A tryptophan sits on a loop of the target, with a histidine two positions along and helices and strands nearby. The target is a fungal lipase-like domain-containing protein from Euphyllophyta, possibly a single domain of it, and its partner here is a 63-residue minibinder.

Target sequence: MSLACGLPLLECVYCLGCARWAWKRCVHSGHHDSATWGHAAAADFAPVPRMCRLVMANYAPPDLLAAPPLLLDPSNVVRRRTYADTGGRVTPYLVYLDHAHADIVLALRGLNLGRESDYALLLDNRLGKRRFDGGYVHNGLLRAAGWVLDKECDLLRDLLDRYPAYTLTFTGHSLGAGVAAMLTMVVVLNLDKLGKVERGRTRCYAMAPARCMSLNLAVRYADVINSVVLQTATAVRLNFDGYLLYF

Starting binder: MKKLTSSDFLEVFNLLEKGIELEEAFKIALKRSGKKSKDFKFKFEAFYGKNGQRVFVLSASEK

Folding the sequences together gives this model.
Amino acid sequence: MSLACGLPLLECVYCLGCARWAWKRCVHSGHHDSATWGHAAAADFAPVPRMCRLVMANYAPPDLLAAPPLLLDPSNVVRRRTYADTGGRVTPYLVYLDHAHADIVLALRGLNLGRESDYALLLDNRLGKRRFDGGYVHNGLLRAAGWVLDKECDLLRDLLDRYPAYTLTFTGHSLGAGVAAMLTMVVVLNLDKLGKVERGRTRCYAMAPARCMSLNLAVRYADVINSVVLQTATAVRLNFDGYLLYF
Amino acid sequence: MKKLTSSDFLEVFNLLEKGIELEEAFKIALKRSGKKSKDFKFKFEAFYGKNGQRVFVLSASEK
């Protein structure tokens, strides 16, 4: 049974399989997507330096938070969860009240170099990807985000109620950036559980994120998730598709 | 190329917030990480994707 073009049926099936395979690589890889992107205002990323400082604060002992280079007010660190507090279920994080910017910030660090074994469940690729809101996410990072929200939901609700003009910002680095992105999506889908918080009060700064979600989710949550890409290159207009947070 | 880590870039961003110039911020961050400063070109740019994705790119390239 040949097609009208004269190809044998088995060869047509093989060619369609190869074309489908090539098409899936183009669609899922984000191939050359970033090369066509337009320039944005740098002001949209004004919070990034203080987000980095808050992420880095997770490495400092409490008595050094006020000292250079962090210069944080320790009384405004309203929550801190160390590696011991989480049992390795998530990277260490803190919640900071940035009154100068009317901002409630949950900041997660990345892995401690040399303690990767302590995050085995978070890093376990055998957990795979999970369906989420019509797309796919890294299952381990979603589980970590769920744990954080379970532990901090009452605190975040209380803070948002007490400071109704404040934004809620999730931020992190590397794996912590992936957790922050997952947290942001979960919170946006459950805003009523935080005291009728508007979507516009929630945002994420994901710094050097691991790939953690399908492209359709990155598009759907583009209004709340901001990515920071860290790149080394020999050319200024380098394609940065490989550094984006989606698969 | 020299390998710059995500921790190096995070330190750079912290120094930029304090008003330190980009090139000096990289020198300080690399010294603190035990890496020698080289003649890198550093640039930061913000982009919008086709569907409104917002990305800030900090680039480092050898001179």
């Amino acid at each position: 049974m040949s097609l009208a073009c004269g190809l044998p049926l088995l060869e047509c099936v093989y060619c369609l399989g190869c074309a489908r395979w090539a098409w899936k690589r183009c669609v899922h890889s984000g191939h050359h997507d970033s090369a066509t992107w337009g320039h944005a205002a740098a002001a949209d990323f004004a919070p990034v330096p203080r987000m980095c400082r808050l992420v880095m604060a997770n490495y400092a002992p409490p008595d050094l938070l006020a000292a250079p280079p962090l210069l944080l007010d320790p009384s405004n660190v309203v929550r801190r969860r160390t590696y011991a507090d989480t049992g390795g279920r998530v990277t260490p994080y803190l919640v900071y009240l940035d009154h100068a910017h009317a901002d409630i910030v949950l900041a997660l660090r990345g892995l401690n170099l040399g303690r990767e074994s302590d995050y085995a469940l978070l890093l376990d690729n055998r957990l795979g990807k999970r369906r989420f809101d019509g797309g796919y996410v890294h299952n381990g990072l979603l589980r970590a985000a769920g744990w954080v929200l379970d532990k901090e939901c009452d605190l975040l609700r209380d803070l948002l109620d007490r400071y109704p003009a404040y934004t809620l910002t999730f931020t992190g680095h590397s794996l912590g950036a992936g957790v922050a992105a997952m947290l942001t999506m979960v919170v946006v889908l459950n805003l009523d559980k935080l005291g009728k918080v508007e979507r516009g009060r929630t945002r994420c700064y994901a710094m050097a994120p691991a790939r953690c979600m399908s492209l359709n989710l990155a598009v759907r949550y583009a209004d709340v998730i901001n990515s920071v890409v860290l790149q080394t290159a020999t050319a200024v207009r380098l394609n940065f598709d490989g550094y984006l947070l989606y698969f | 190329m020299k390998k710059l880590t995500s921790s190096d870039f995070l330190e750079v961003f912290n120094l930029l917030e304090k008003g330190i110039e980009l090139e000096e911020a990289f020198k300080i961050a690399l010294k603190r990480s035990g890496k020698k400063s080289k003649d890198f070109k550093f640039k930061f740019e913000a982009f919008y994707g086709k569907n409104g994705q917002r990305v800030f790119v900090l680039s480092a390239s050898e001179k």

All structures here are predictions, and every effect on binding is computed from them, never measured. Swaps always refer to the binder, and each candidate is built on and compared with the incumbent, the best design so far.

The first candidate is R32E+F47Y+L58F, changing the second helix and both strands. The starting design has no reliable placement on the target, so the old residues have no known partners. Once these swaps are made, the predicted interaction is undermined. The candidate finds no reliable placement either, leaving no contacts to explain the result.

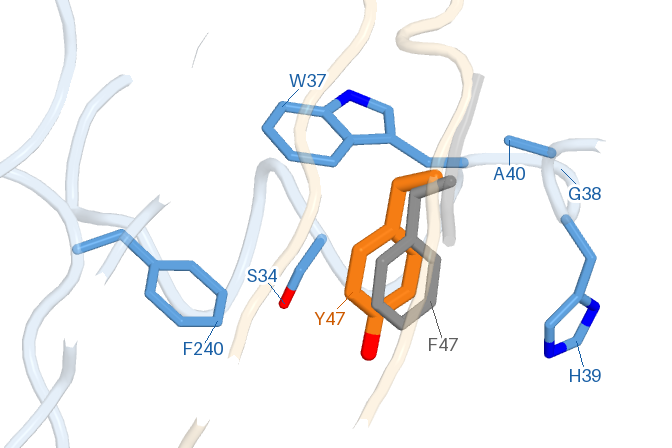
F47Y is shown near target W37, H39 and F240, with the old side chain gray, the new one orange and target residues blue. Only one of the repeated predictions is pictured each time, with dashes for its possible hydrogen bonds; the description keeps to bonds found in a majority of the models.

L4S replaces a leucine in the binder's opening loop, again without known partners, with a small polar residue. Predicted binding drops. The complex remains uncertain and offers no structural reason, so the starting design stays.

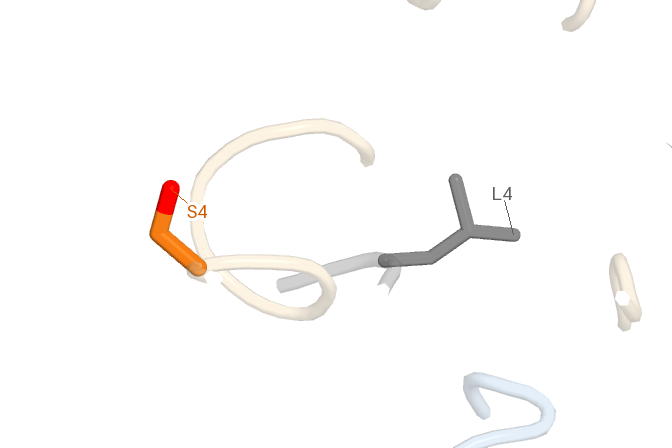
L4S is shown with the old binder laid onto the new pose and no target residue close enough to draw.

L4P+F13L+F56Y alters the opening loop, first helix and second strand, none yet placed on the target. This variant gains a great deal of predicted affinity and becomes the incumbent. A defined complex appears, with the backbone of binder P4 hydrogen-bonding to target T232 and binder L13 resting against target V48 and C52. Binder Y56 lies against target F45, V48, N226 and V228, and its backbone pairs with target S227 and V229. Strand pairing beside a hydrophobic patch plausibly anchors the binder, though no single swap can take the credit.

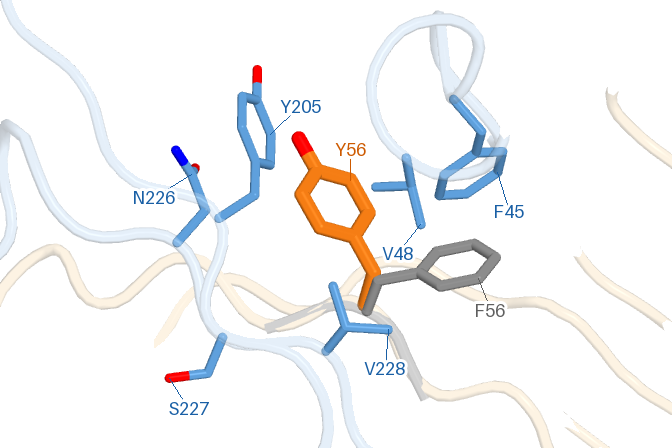
F56Y is shown among target F45, V48, Y205 and V228.

Next comes P4A+E17K+G52F. Binder P4 bonds to target T232, while binder G52 only grazes target A222. Binder E17 meets target P49 and R50 and forms a salt bridge with target R53. We'd expect binding to be much weaker than the incumbent's. The complex loses its definition. Putting lysine opposite arginine may turn attraction into repulsion, although the other swaps could also contribute.

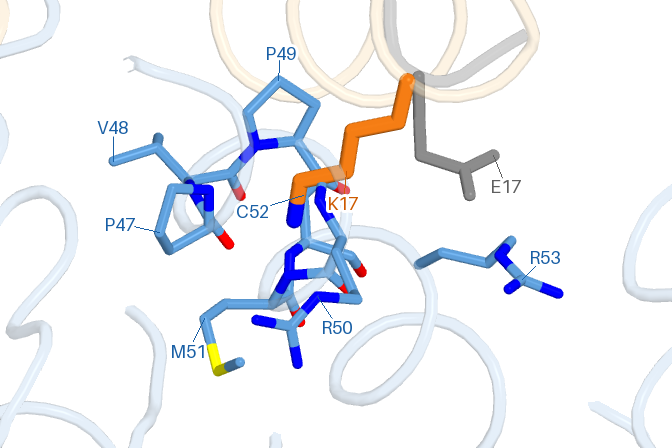
E17K is shown near target P49, R50 and R53, with the variant laid onto the earlier pose.

L13Q+F44W+Y56M changes binder residues that all touch target V48, with F44 and Y56 also meeting target F45. The model expects binding to fall sharply, and no dependable arrangement remains. A polar glutamine, a bulkier ring and a flexible methionine may together spoil the fit to this greasy patch.

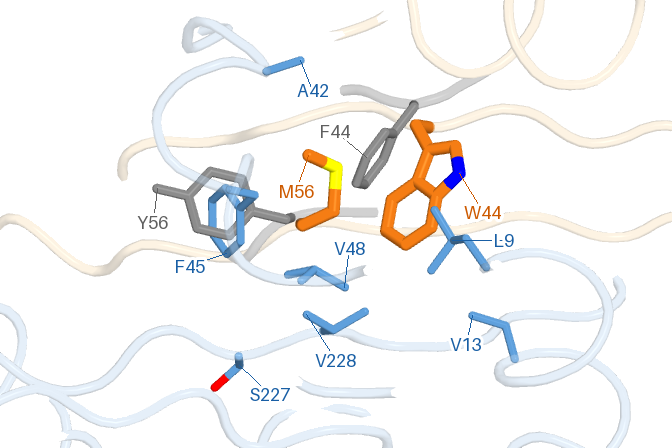
Y56M and F44W are shown near target F45, V48 and V228.

E45G removes a side chain on the binder's first strand that leans on target H39. There is reason to expect that it makes binding far weaker. The binder no longer settles on the target. Glycine gives up that contact and loosens the backbone, which this version of the strand may tolerate poorly.

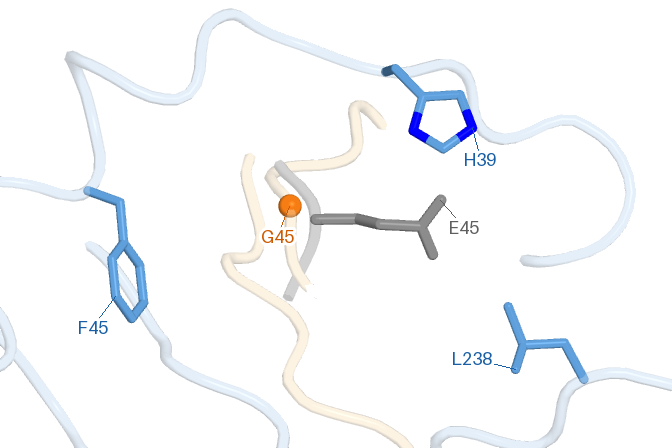
E45G is shown near target H39, F45 and L238.

In S6E+F44R+F47Y, the outgoing serine hydrogen-bonds to target H173. Binder F44 touches target F45 and V48, and binder F47 touches target W37, H39 and F240. Once these swaps are made, the modelled interaction is strengthened, and all are carried forward.

Binder E6 keeps the bond to target H173 and now also lies against it, perhaps helped by its longer reach. Binder Y47 retains the aromatic partners, while R44 has no consistent contact. Binder L10 and V55 lose touch with target M56 and S227, respectively, so the contacts explain the gain only partly.

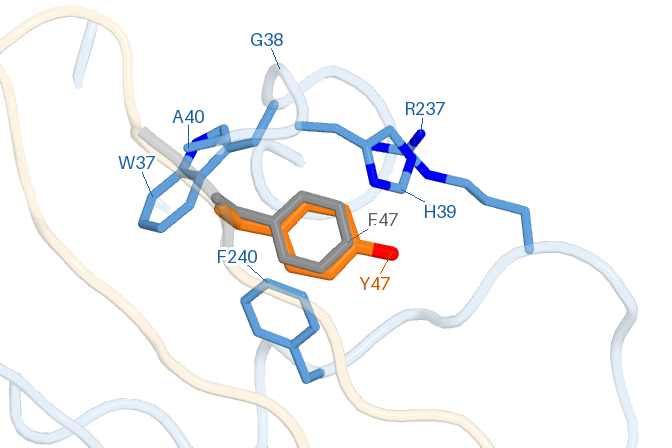
F47Y is shown beside target W37, H39 and F240.

F9Y+Y47D+S61D follows. Binder F9 rests on target L230 and Q231, binder Y47 on target W37, H39 and F240, and binder S61 on target A233. Predicted binding drops, and the incumbent stays.

Binder Y9 keeps the same partners, and D61 bonds to the backbone of target A233. Binder D47 hydrogen-bonds to target W37 but loses target H39 and F240, suggesting that a small charged group is a poor substitute for a ring here. Elsewhere, the first strand gains contacts while the opening loop lets go of target T232.

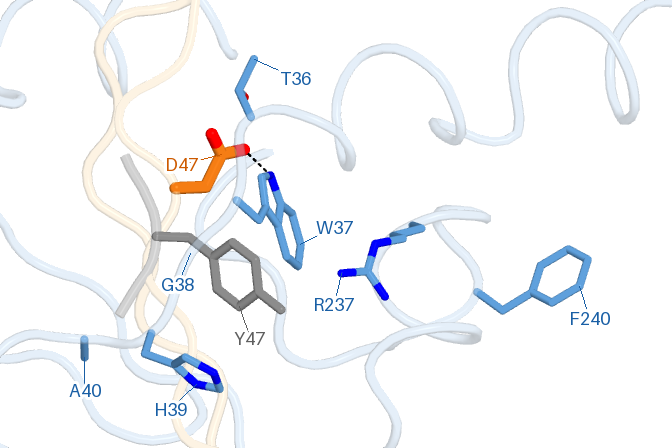
Y47D is shown near target W37, H39 and F240.

E17V+A60E replaces the glutamate bridging to target R53 and an alanine whose backbone pairs with target Q231 and A233. The variant loses much of its predicted affinity and has no trustworthy placement. Valine cannot form the salt bridge, and a long charged side chain may disturb the paired strand; either could be responsible.

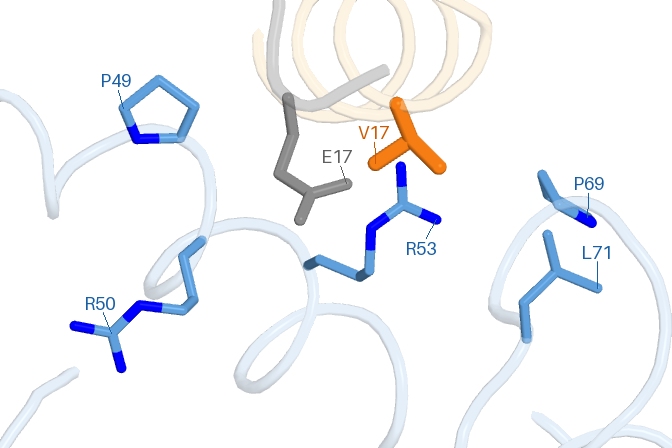
E17V is shown near target P49, R50 and R53, with the variant laid onto the earlier pose.

E6V+R54Q+Y56F involves the binder's hydrogen bond to target H173 and its second strand. There, R54 touches target N226 and pairs with target S227, while Y56 covers target F45, V48 and V228. We'd expect binding to be far weaker than the incumbent's. The model cannot place this candidate with confidence. Valine cannot make the side-chain bond to histidine, but the lost charge at 54 or hydroxyl at 56 may matter too.

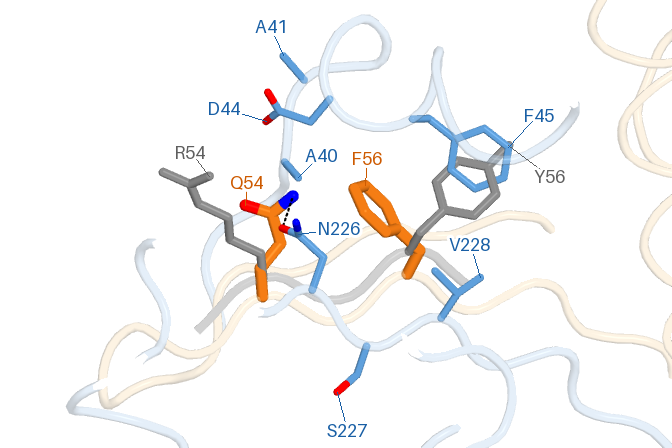
Y56F and R54Q are shown near target F45, N226 and V228.

In L13Y+K43I+N51T, binder L13 sits against target V48 and C52, binder K43 has no regular partner, and binder N51 touches target V219. The model expects binding to fall steeply, and the complex again becomes uncertain. Tyrosine may be too large for the leucine's space. That would fit the starting design's uncertain placement with phenylalanine there, but position 13 never changes alone.

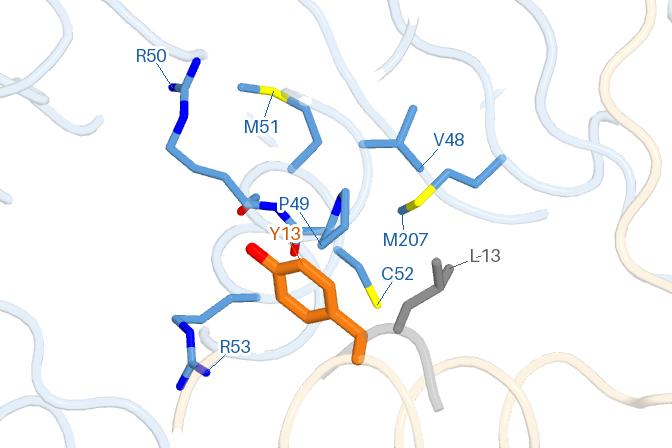
L13Y is shown near target V48, P49 and C52, with the variant laid onto the earlier pose.

F9Y by itself adds a hydroxyl to the binder ring that rests on target L230 and Q231. There is reason to expect that it makes binding stronger, so it joins the incumbent. Binder Y9 preserves the packing and adds hydrogen bonds to the backbone of target Q231 and T232, and to the T232 side chain. The hydroxyl probably pays off because polar partners lie just beyond the ring. The earlier setback with F9Y therefore likely came from its companion swaps.

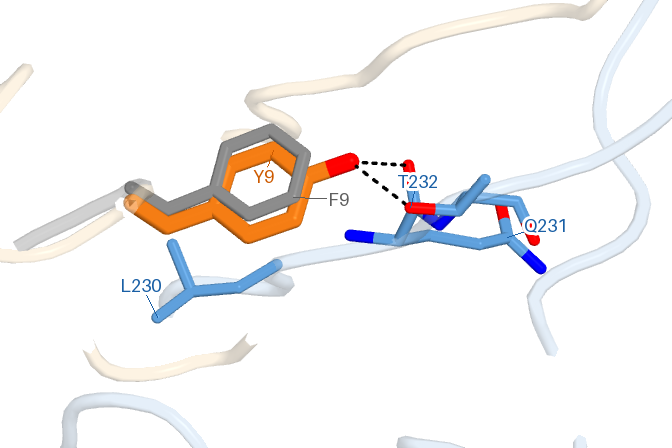
F9Y is shown beside target L230, Q231 and T232.

A46L+A60D+E62Q changes binder residues that all pair with the target's backbone: A46 with target A40, A60 with target Q231 and A233, and E62 with target A233. Binder A46 also touches target F45, and binder E62 target T234. Once these swaps are made, the predicted interaction is badly undermined, with no reliable complex left. Both acidic replacements at 60 accompany large losses, hinting that alanine fits better, though neither is tested alone.

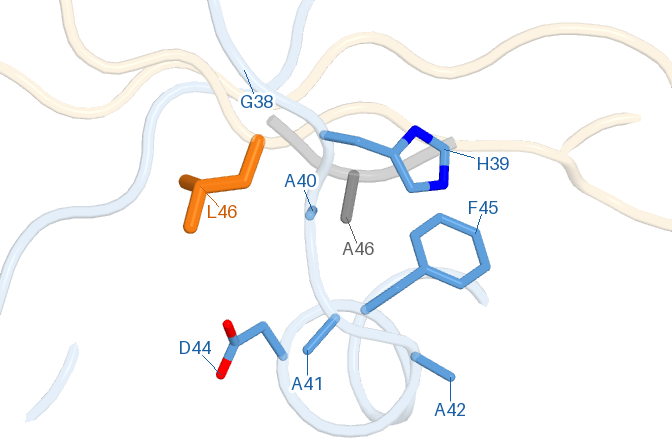
A46L is shown near target A40, D44 and F45.

With E6F+L16N+Y56H, the outgoing glutamate bonds to target H173 and touches target L230. The leucine meets target P49, and the tyrosine covers target F45, V48 and V228. Predicted binding drops substantially.

Binder F6 spreads over a broad patch including target C52, M56 and M207, but makes no hydrogen bond to target H173. Binder N16 has no lasting partner, H56 loses target V48, and both P4 and Y9 lose bonds to target T232. The added hydrophobic contact apparently cannot make up for these specific losses.

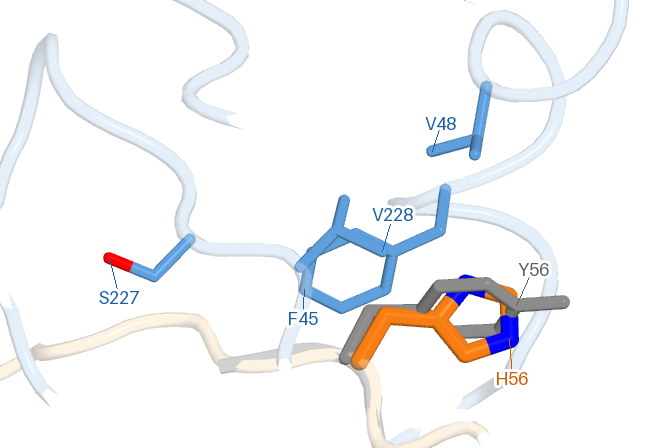
Y56H is shown near target F45, V48 and V228.

E45G+A46I changes neighbours on the binder's first strand. E45 now only brushes target H39, while A46 pairs with target A40 and touches target F45. The variant gains predicted affinity and takes over as incumbent.

Binder G45 makes only glancing contacts, and I46 lies against target A40 and D44. Backbone pairing with target A40 passes to binder R44, which also reaches target A42, while binder Y48 loses its pairing with target G38. The strand seems to reseat, perhaps with strand-favoring isoleucine offsetting glycine's flexibility. E45G alone was predicted to harm an earlier incumbent, so its effect evidently depends on context.

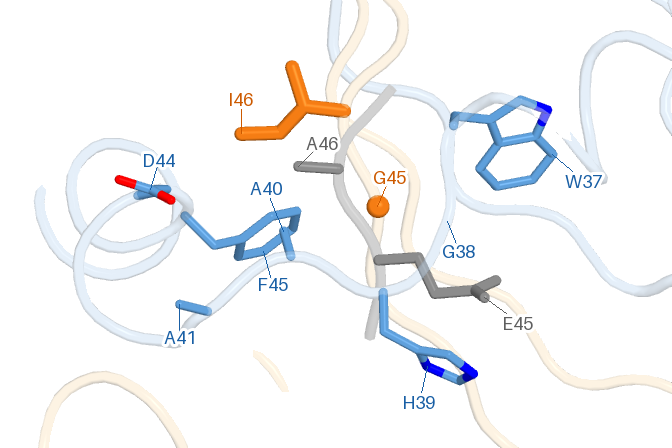
A46I and E45G are shown near target A40, D44 and F45.

K43A+V57L changes two binder residues that touch target W37. K43 also meets target G38 and H39 and bonds to the backbone of target S34. We'd expect binding to be much weaker than the incumbent's, and the placement becomes unreliable. Alanine lacks lysine's reach and leucine branches differently from valine, so either may loosen the hold on this loop.

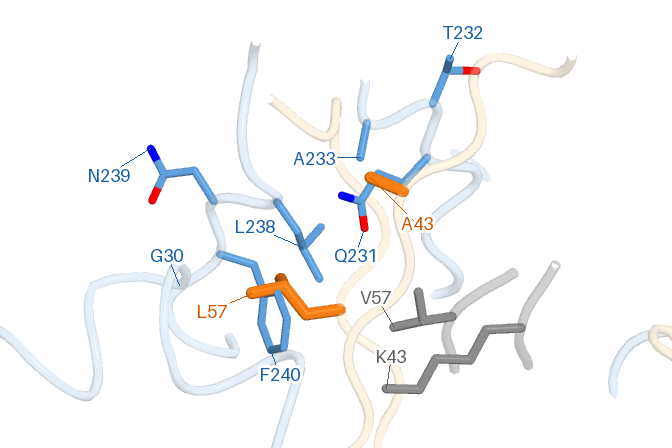
V57L and K43A are shown with target L238 and F240, the variant laid onto the earlier pose.

Y9H+G49N replaces the tyrosine bonded to target Q231 and T232, along with a glycine that has no stable partner. The model expects binding to fall markedly. Binder N49 reaches target W37, but H9 retains only target L230. The binder shifts, its opening loop leaves target T232, and pairing with target A40 moves back to binder position 46. Histidine may be too short to reproduce tyrosine's bonds, though G49N could also drive the shift.

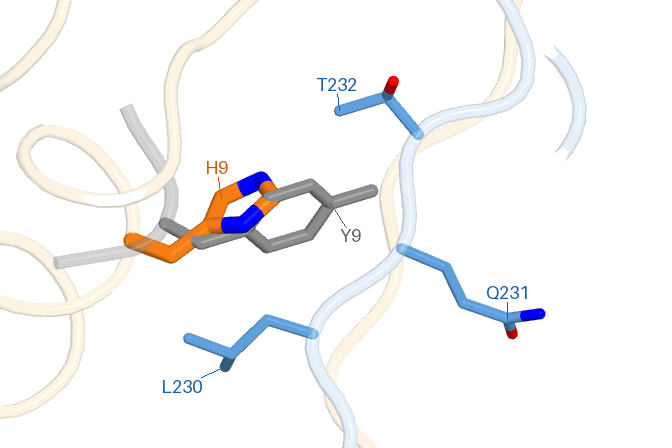
Y9H is shown beside target L230, Q231 and T232.

The best design overall is thus the incumbent established by E45G+A46I, carrying L4P+S6E+F9Y+L13 in place of F13, together with F44R+E45G+A46I+F47Y+F56Y. It has a confidently modelled interface and far stronger predicted binding than the start.

Final binder: MKKPTESDYLEVLNLLEKGIELEEAFKIALKRSGKKSKDFKFKRGIYYGKNGQRVYVLSASEK

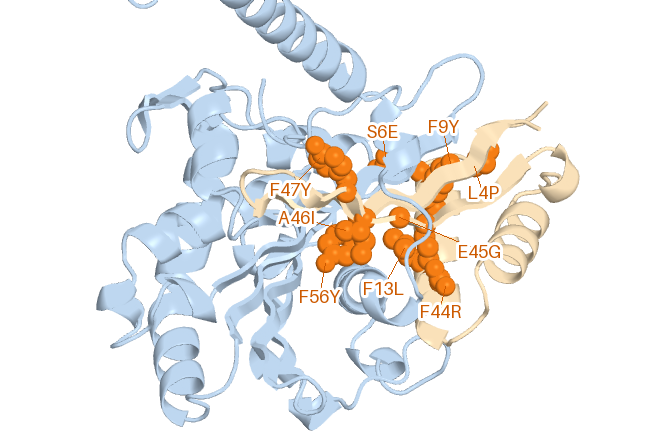
The final complex shows the target in pale blue, the binder in pale orange and side chains changed from the start as orange spheres.

Against this target, the predictions favor a binder strand whose positions 54 to 62 pair with target S227 through A233, with tyrosine at 56 covering target F45 and V48 and alanine at 60. The opening loop does well with proline at 4 beside target T232. On the binder's first helix, they favor tyrosine at 9 for target Q231 and T232, the only gain traced to a single swap. That helix also suits glutamates at 6 and 17 for target H173 and R53, and leucines at 13 and 16 for the patch around target V48 and P49.

Around target W37, the preferred binder has lysine at 43, an aromatic ring at 47 and valine at 57, with glycine at 45 supported only alongside isoleucine at 46. The predictions disfavor removing the salt bridge at 17, putting bulky or polar residues at 13, placing acids at 47 or 60, and shortening the tyrosines at 9 or 56. Most of these warnings come from combined swaps, so their individual weight remains uncertain.